Q: What is the target, and where does the binder sit on it?

The target sequence is: MRAFFLKTDRLGFSTWQTTDINLANSLWGEPAVTKFISANGLFSKEQVHDRLNKEIKSDQQYNVQYWPLFELKTNKHIGCCGLHPYDLDKKTYEIGFHLKSAYWGNGYATEAATAVIRYAFDQLKSKNLFAGHNPKNVASKNLLLKLGFKYSHDEFYEPTGLNHPSYFYK

The starting binder sequence is: MRIHVRVEINDRGRLEFRVTMGDRTQIVSYPPEAIEALPPEQRRKAENGESFELDLTEDEFKDYMRDFGVFPRIMRALRGEPVSF

Here is the predicted structure of the unmutated complex.
Amino acid sequence: MRAFFLKTDRLGFSTWQTTDINLANSLWGEPAVTKFISANGLFSKEQVHDRLNKEIKSDQQYNVQYWPLFELKTNKHIGCCGLHPYDLDKKTYEIGFHLKSAYWGNGYATEAATAVIRYAFDQLKSKNLFAGHNPKNVASKNLLLKLGFKYSHDEFYEPTGLNHPSYFYK
Amino acid sequence: MRIHVRVEINDRGRLEFRVTMGDRTQIVSYPPEAIEALPPEQRRKAENGESFELDLTEDEFKDYMRDFGVFPRIMRALRGEPVSF
Repeated sequence: MRAFFLKTDRLGFSTWQTTDINLANSLWGEPAVTKFISANGLFSKEQVHDRLNKEIKSDQQYNVQYWPLFELKTNKHIGCCGLHPYDLDKKTYEIGFHLKSAYWGNGYATEAATAVIRYAFDQLKSKNLFAGHNPKNVASKNLLLKLGFKYSHDEFYEPTGLNHPSYFYK
Repeated sequence: MRIHVRVEINDRGRLEFRVTMGDRTQIVSYPPEAIEALPPEQRRKAENGESFELDLTEDEFKDYMRDFGVFPRIMRALRGEPVSF
């Protein structure tokens, strides 16, 4: 039985393990999910494996990752939502969320991100949160603004050739 | 290592920092009101549409970008470290 360290009304948060490669493939192997995450809109099988290992290492080093999300009612994996270090000296984390396309349109990203924001400030004593997105990812823009993130600046991301908007939440 | 910074109001009307270290470059841009965070002489140059360049140590660059909040992310890019979304 999978253990959850954080729960919402509908969602459970767990931690990635090396045995989760099939869950990672079902998420980051889905082109709709990676459209705005990777430079070419796709993750190879090797890139999915590397991403899973990166998340596990982040948890080992910093006690944060983009945690795998489960629907509590069905026990099905639906994506990830969580934190990466941004500037630990200033107690700032980066927030991110990726959902399988089958679970879009249900308010799950909002529900998950709201819980992660609370966790960051309450448990991690965060002072600030950072987020950025591919400028063509209107859904992420709308969600960040809805959550109360404030636009800050653009960062040019050479692999896409685009200026990626960046936001802070205090 | 030395960090070269070109500062200008770009063709979108934004305050742009083009930051180079070795063979890597990172670009960040802000709304034009961000010029208020520049030192007075540099603010006047930006208001007049003049570009300028700085040659800084890492510590000087950290201090220079203090009020913009992007120093760690820029340095990761300049060192060739992955940036994830």

A: The target is an N-acetyltransferase, and the site lies mostly on its β-strands. The 85-residue minibinder lays its third strand alongside target residues D154 to F156, pairing backbone to backbone. Its fourth helix meets target Y86, D87, H153 and the acidic E94 and E155, while its tail reaches target Y157 and H164.

All structures and binding outcomes here are computed, and none has been checked by experiment. Each round makes substitutions in the parent, the best design so far, and is judged against it.

Q: Round 1 makes R12Q in a binder loop and S29G in strand 3. What happens?

A: The pair underperforms the parent in silico. Binder R12 forms a salt bridge with target D154, whereas neutral Q12 finds no steady partner. G29 keeps the backbone hydrogen bond that S29 makes to D154, since that needs no side chain, and binder K62 gains a salt bridge with target D89. The lost charge pair or glycine's flexibility could be responsible, but the two are not separated. Neither is kept.

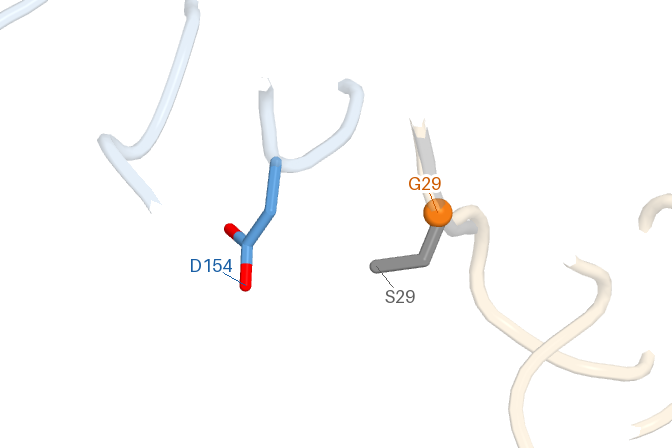
S29G is shown near target D154, with the old side chain in gray, the new one in orange and target residues in blue. Only one of the repeated predictions is pictured each time, with dashes for its possible hydrogen bonds; the text follows the consensus of the predictions, so the two can differ.

Q: Round 2 combines R12D with Y30Q in strand 3. How does that fare?

A: Predicted binding is far weaker, and the parent stays. In the parent, R12 pairs with target D154 and Y30 rests against target H153, but the variant cannot be placed on the target with confidence. An aspartate might repel D154, and glutamine lacks tyrosine's broad ring, though neither substitution can be blamed individually.

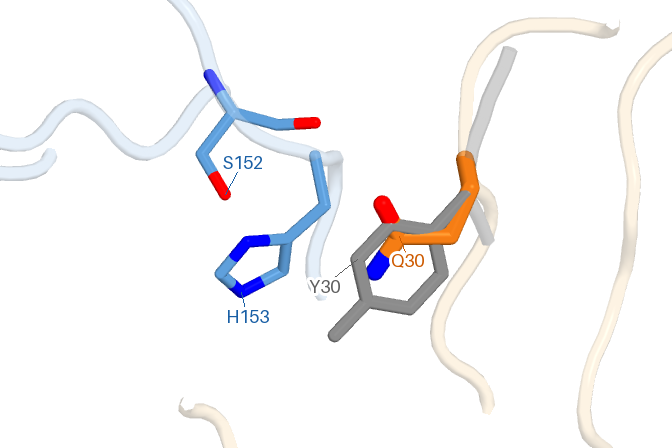
Y30Q is shown with target S152 and H153.

Q: And Y30L alone, in round 3?

A: It underperforms by a wide margin in silico and is dropped. Again no reliable bound arrangement emerges, so changing this tyrosine is enough to unsettle the model. Leucine is hydrophobic but branched, which suggests that the packing against target H153 depends on a flat ring.

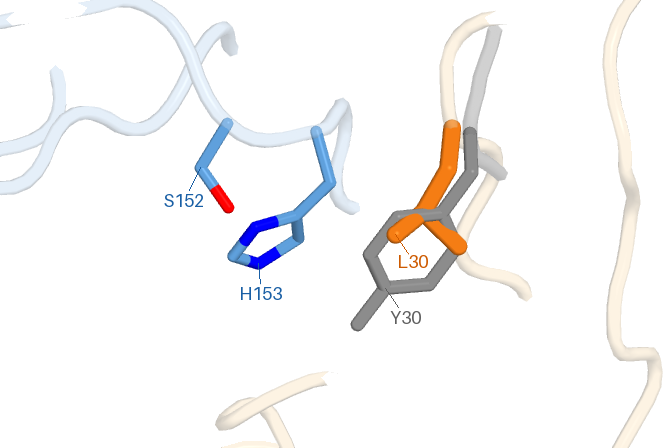
Y30L is shown with target S152 and H153.

Q: Round 4 tries V70I in helix 4. What is the result?

A: Predicted binding is essentially unchanged, so the parent keeps valine. Both side chains lie against target H153. The spot apparently has room for an extra carbon but does not reward it.

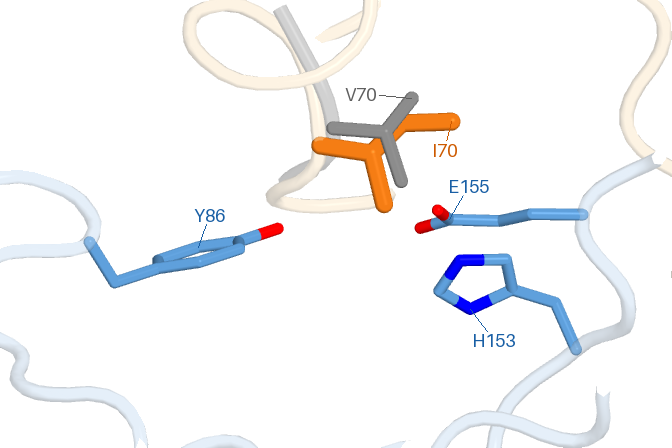
V70I is shown with target Y86, H153 and E155.

Q: What does R14P, in strand 2, do in round 5?

A: It weakens predicted binding and is discarded. Binder R14 hydrogen-bonds to target Y151, while proline makes no lasting contact. Proline also lacks the backbone NH that strands use for pairing, so the cost may come from the binder's own sheet as well as from the lost polar contact.

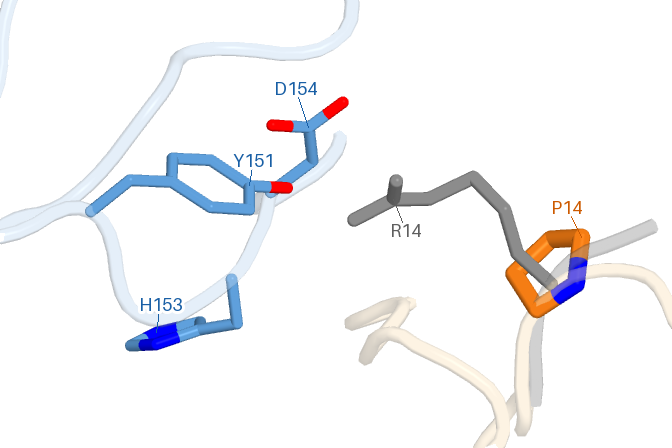
R14P is shown with target Y151, H153 and D154.

Q: Round 6 brings R12H and R14L together. How do they compare with the parent?

A: They fall far behind in silico, and neither is kept. The arginines' links to target D154 and Y151 disappear, and neither replacement settles on the target. The binder's tail also shifts: V83 gains a backbone hydrogen bond to target Y157, F85 meets target G132, and S84 loses its hydrogen bond to target H84. Removing both positive charges near an aspartate plausibly hurts, though each one's share is unknown.

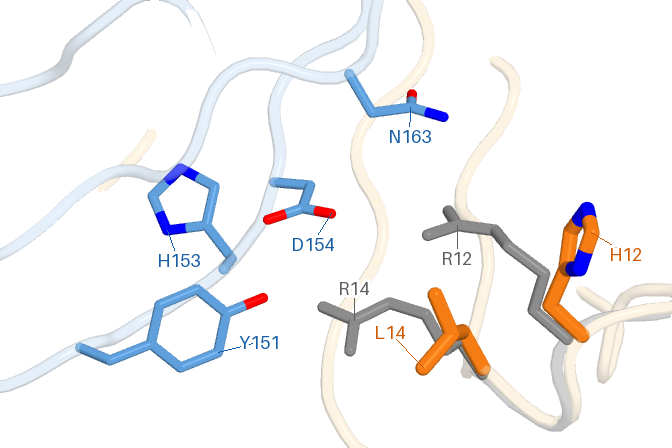
R12H and R14L are shown with target Y151, H153, D154 and N163.

Q: Round 7 pairs P72R in helix 4 with S84Q in the tail. What comes of it?

A: The variant runs level with the parent in silico, so the parent stands. R72 lies against target D87, as proline does, and adds a salt bridge with target D89. Q84 trades serine's hydrogen bond to target H84 for packing against target K54 and H84. The effects may be small or may cancel, so a new salt bridge is no guarantee of progress.

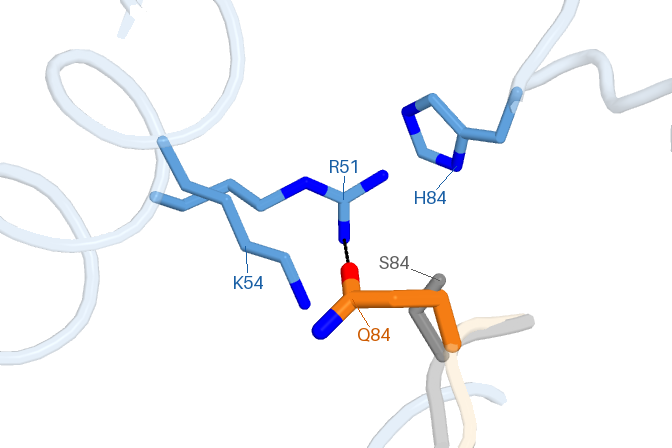
S84Q is shown with target R51, K54 and H84.

Q: Round 8 makes R66E in helix 3. How does it do?

A: It outperforms the parent in silico. Binder R66 only grazes target K90, one positive charge beside another, whereas glutamate forms a salt bridge with that lysine. Turning a likely repulsion into an attraction probably explains the gain, which comes even though binder S84 loses its hydrogen bond to target H84. R66E is carried forward.

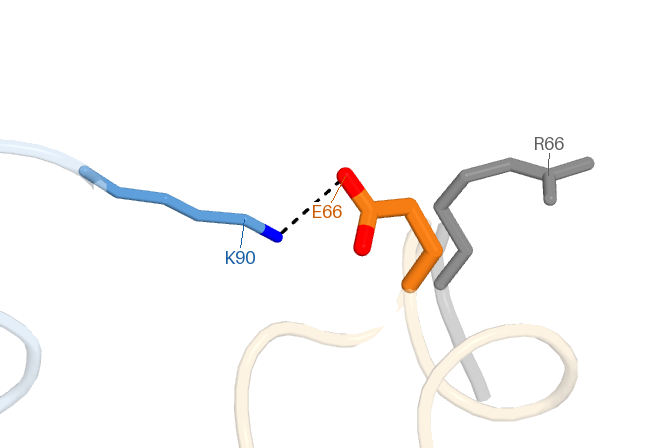
R66E is shown with target K90.

Q: What about Y30F in round 9?

A: Predicted binding holds about steady, and tyrosine stays. In this parent Y30 touches target S152 and H153. Phenylalanine retains the H153 contact, and binder S84 regains its bond to target H84. Read alongside Y30L, this suggests that the aromatic ring matters and the hydroxyl is dispensable.

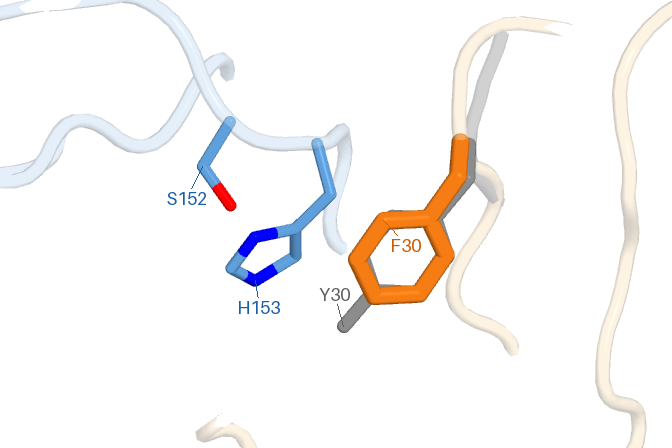
Y30F is shown with target S152 and H153.

Q: Round 10 tries P72V. What is the outcome?

A: Predicted binding is stronger, and V72 joins E66 in the parent. Proline and valine both sit against target D87, so the contacts do not explain the difference. Valine may fit a little better or free the helix backbone from proline's constraint. Arginine would lift that constraint too, yet brings no gain when paired with S84Q, so the reason remains open.

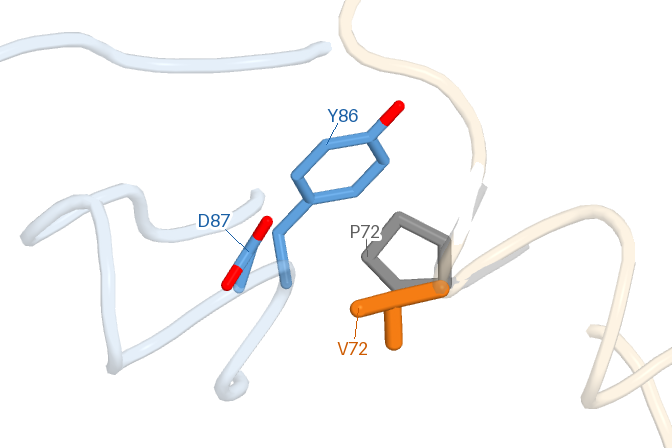
P72V is shown with target Y86 and D87.

Q: Round 11 makes R73M, also in helix 4. What follows?

A: The design underperforms badly in silico, so arginine stays. Binder R73 packs against target Y86, F130 and E155 and forms salt bridges with target E94 and E155. Methionine still touches Y86 and E155 but loses F130 and the charge pairing. A long nonpolar chain seems unable to stand in for a positive group between these glutamates.

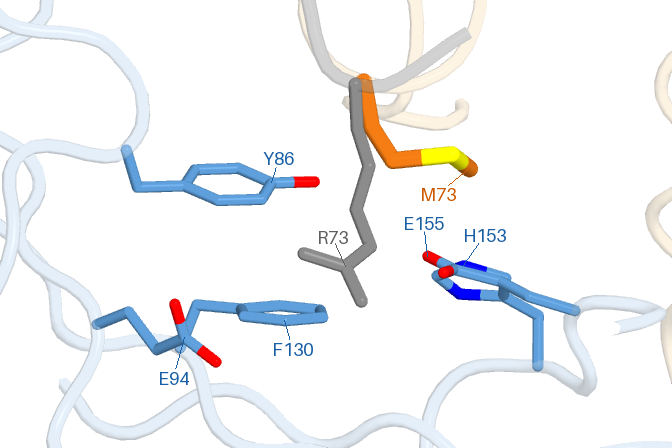
R73M is shown with target Y86, E94, F130, H153 and E155.

Q: How does R14K fare in round 12?

A: There is no real change in predicted binding, and the parent keeps R14. Lysine gives up the hydrogen bond to target Y151 and forms a salt bridge with target D154 instead. Given the proline result, a long, positive side chain appears to suit this position, with either partner serving.

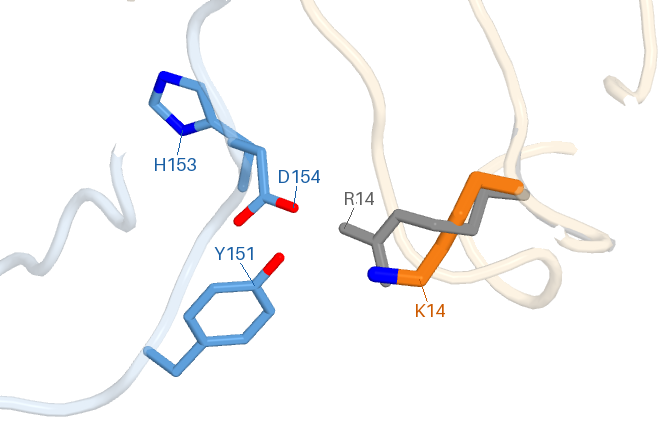
R14K is shown with target Y151, H153 and D154.

Q: Round 13 combines A77R in helix 4 with P82D in the tail. What do the predictions say?

A: Together they outperform the parent in silico, and both are carried forward. A77 has no consistent contact, but the longer R77 reaches target E155 to form a salt bridge. P82 merely brushes target K54, while D82 hydrogen-bonds to target Y157. Binder F85 also gains packing against target G132 and E155. Each new side chain finds a suitable polar partner, but the credit cannot be divided between them.

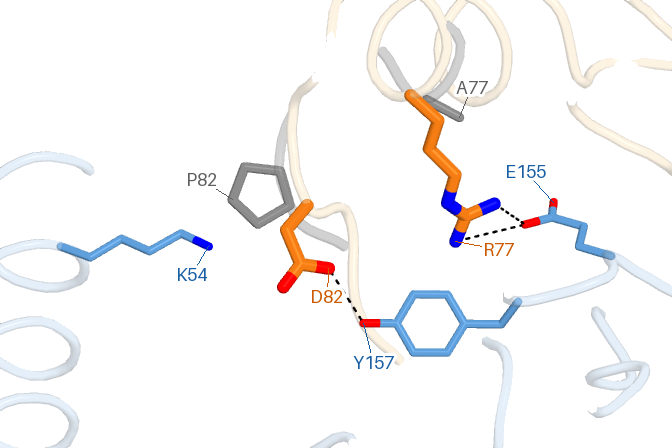
A77R and P82D are shown with target K54, E155 and Y157.

Q: Round 14 tries Y30D. Where does that leave the design?

A: Predicted binding is much weaker, and the substitution is dropped. Aspartate hardly reaches target H153, where tyrosine packs, and binder V28 loses its contact with target E155. A new salt bridge from binder R14 to target D154 does not compensate. A short, negative side chain near an acidic stretch looks a poor replacement for a ring.

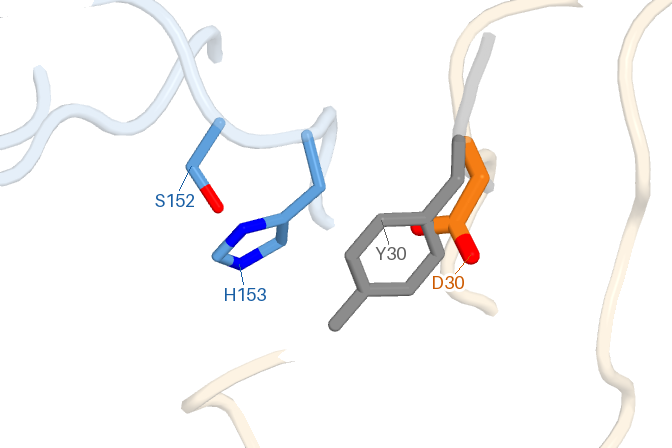
Y30D is shown with target S152 and H153.

Q: Round 15 makes R73M in the parent that now carries R77 and D82. What happens here?

A: It underperforms heavily in silico, and R73 is retained. As before, methionine keeps its packing on target Y86 and E155 but loses F130 and the salt bridges with E94 and E155. Binder Q26 and R76 gain hydrogen bonds to the backbone of target F156 and P85, respectively, while binder F85 slips away from E155. Having R77 nearby apparently cannot replace a charge at position 73.

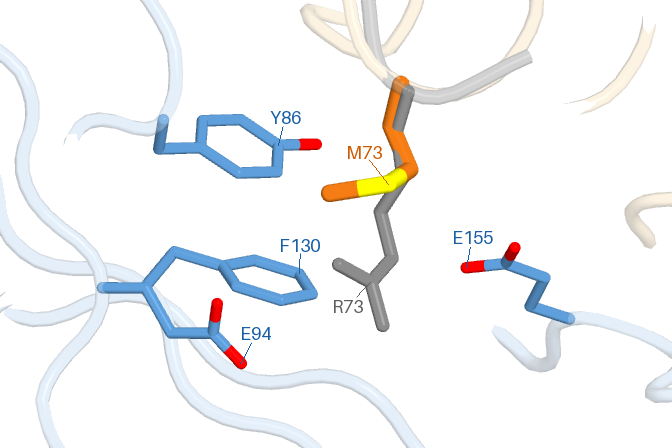
R73M is shown with target Y86, E94, F130 and E155.

Q: Which design is best overall?

A: The one from round 13, carrying R66E, P72V, A77R and P82D. It far outperforms the starting binder in silico, and its interface is predicted with confidence.

Its sequence is: MRIHVRVEINDRGRLEFRVTMGDRTQIVSYPPEAIEALPPEQRRKAENGESFELDLTEDEFKDYMEDFGVFVRIMRRLRGEDVSF

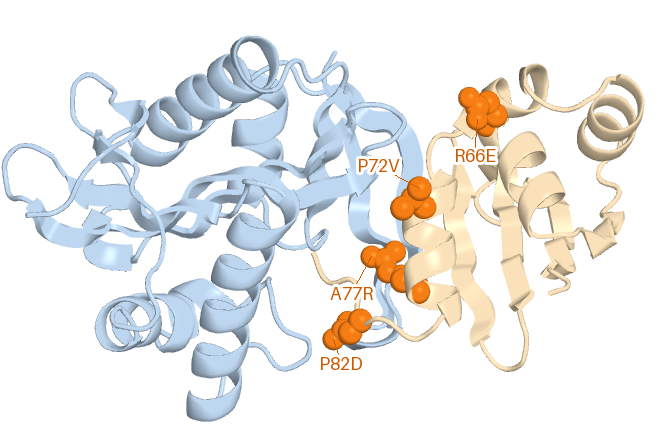
The final complex is shown with the target in pale blue, the binder in pale orange and the side chains that differ from the start as orange spheres.

Q: What does this target want from a binder?

A: The predictions favor a strand that pairs through binder I27 and S29 with the backbone of target F156 and D154, followed by an aromatic ring at position 30 against target H153. They favor arginine at binder 73, bridging target E94 and E155, glutamate at 66 facing target K90, and arginine or lysine at 14 near target Y151 and D154.

Valine or isoleucine suits binder 70, and valine is preferred to proline at 72. R77 and D82 are favored as a pair, reaching target E155 and Y157, while binder F85 packs around target Y157 and H164 throughout the best design's tail contact.

The predictions argue against replacing the ring at binder 30 with an aliphatic or acidic side chain, removing the charge at 73, placing proline at 14, or stripping the positive charges from 12 and 14 together.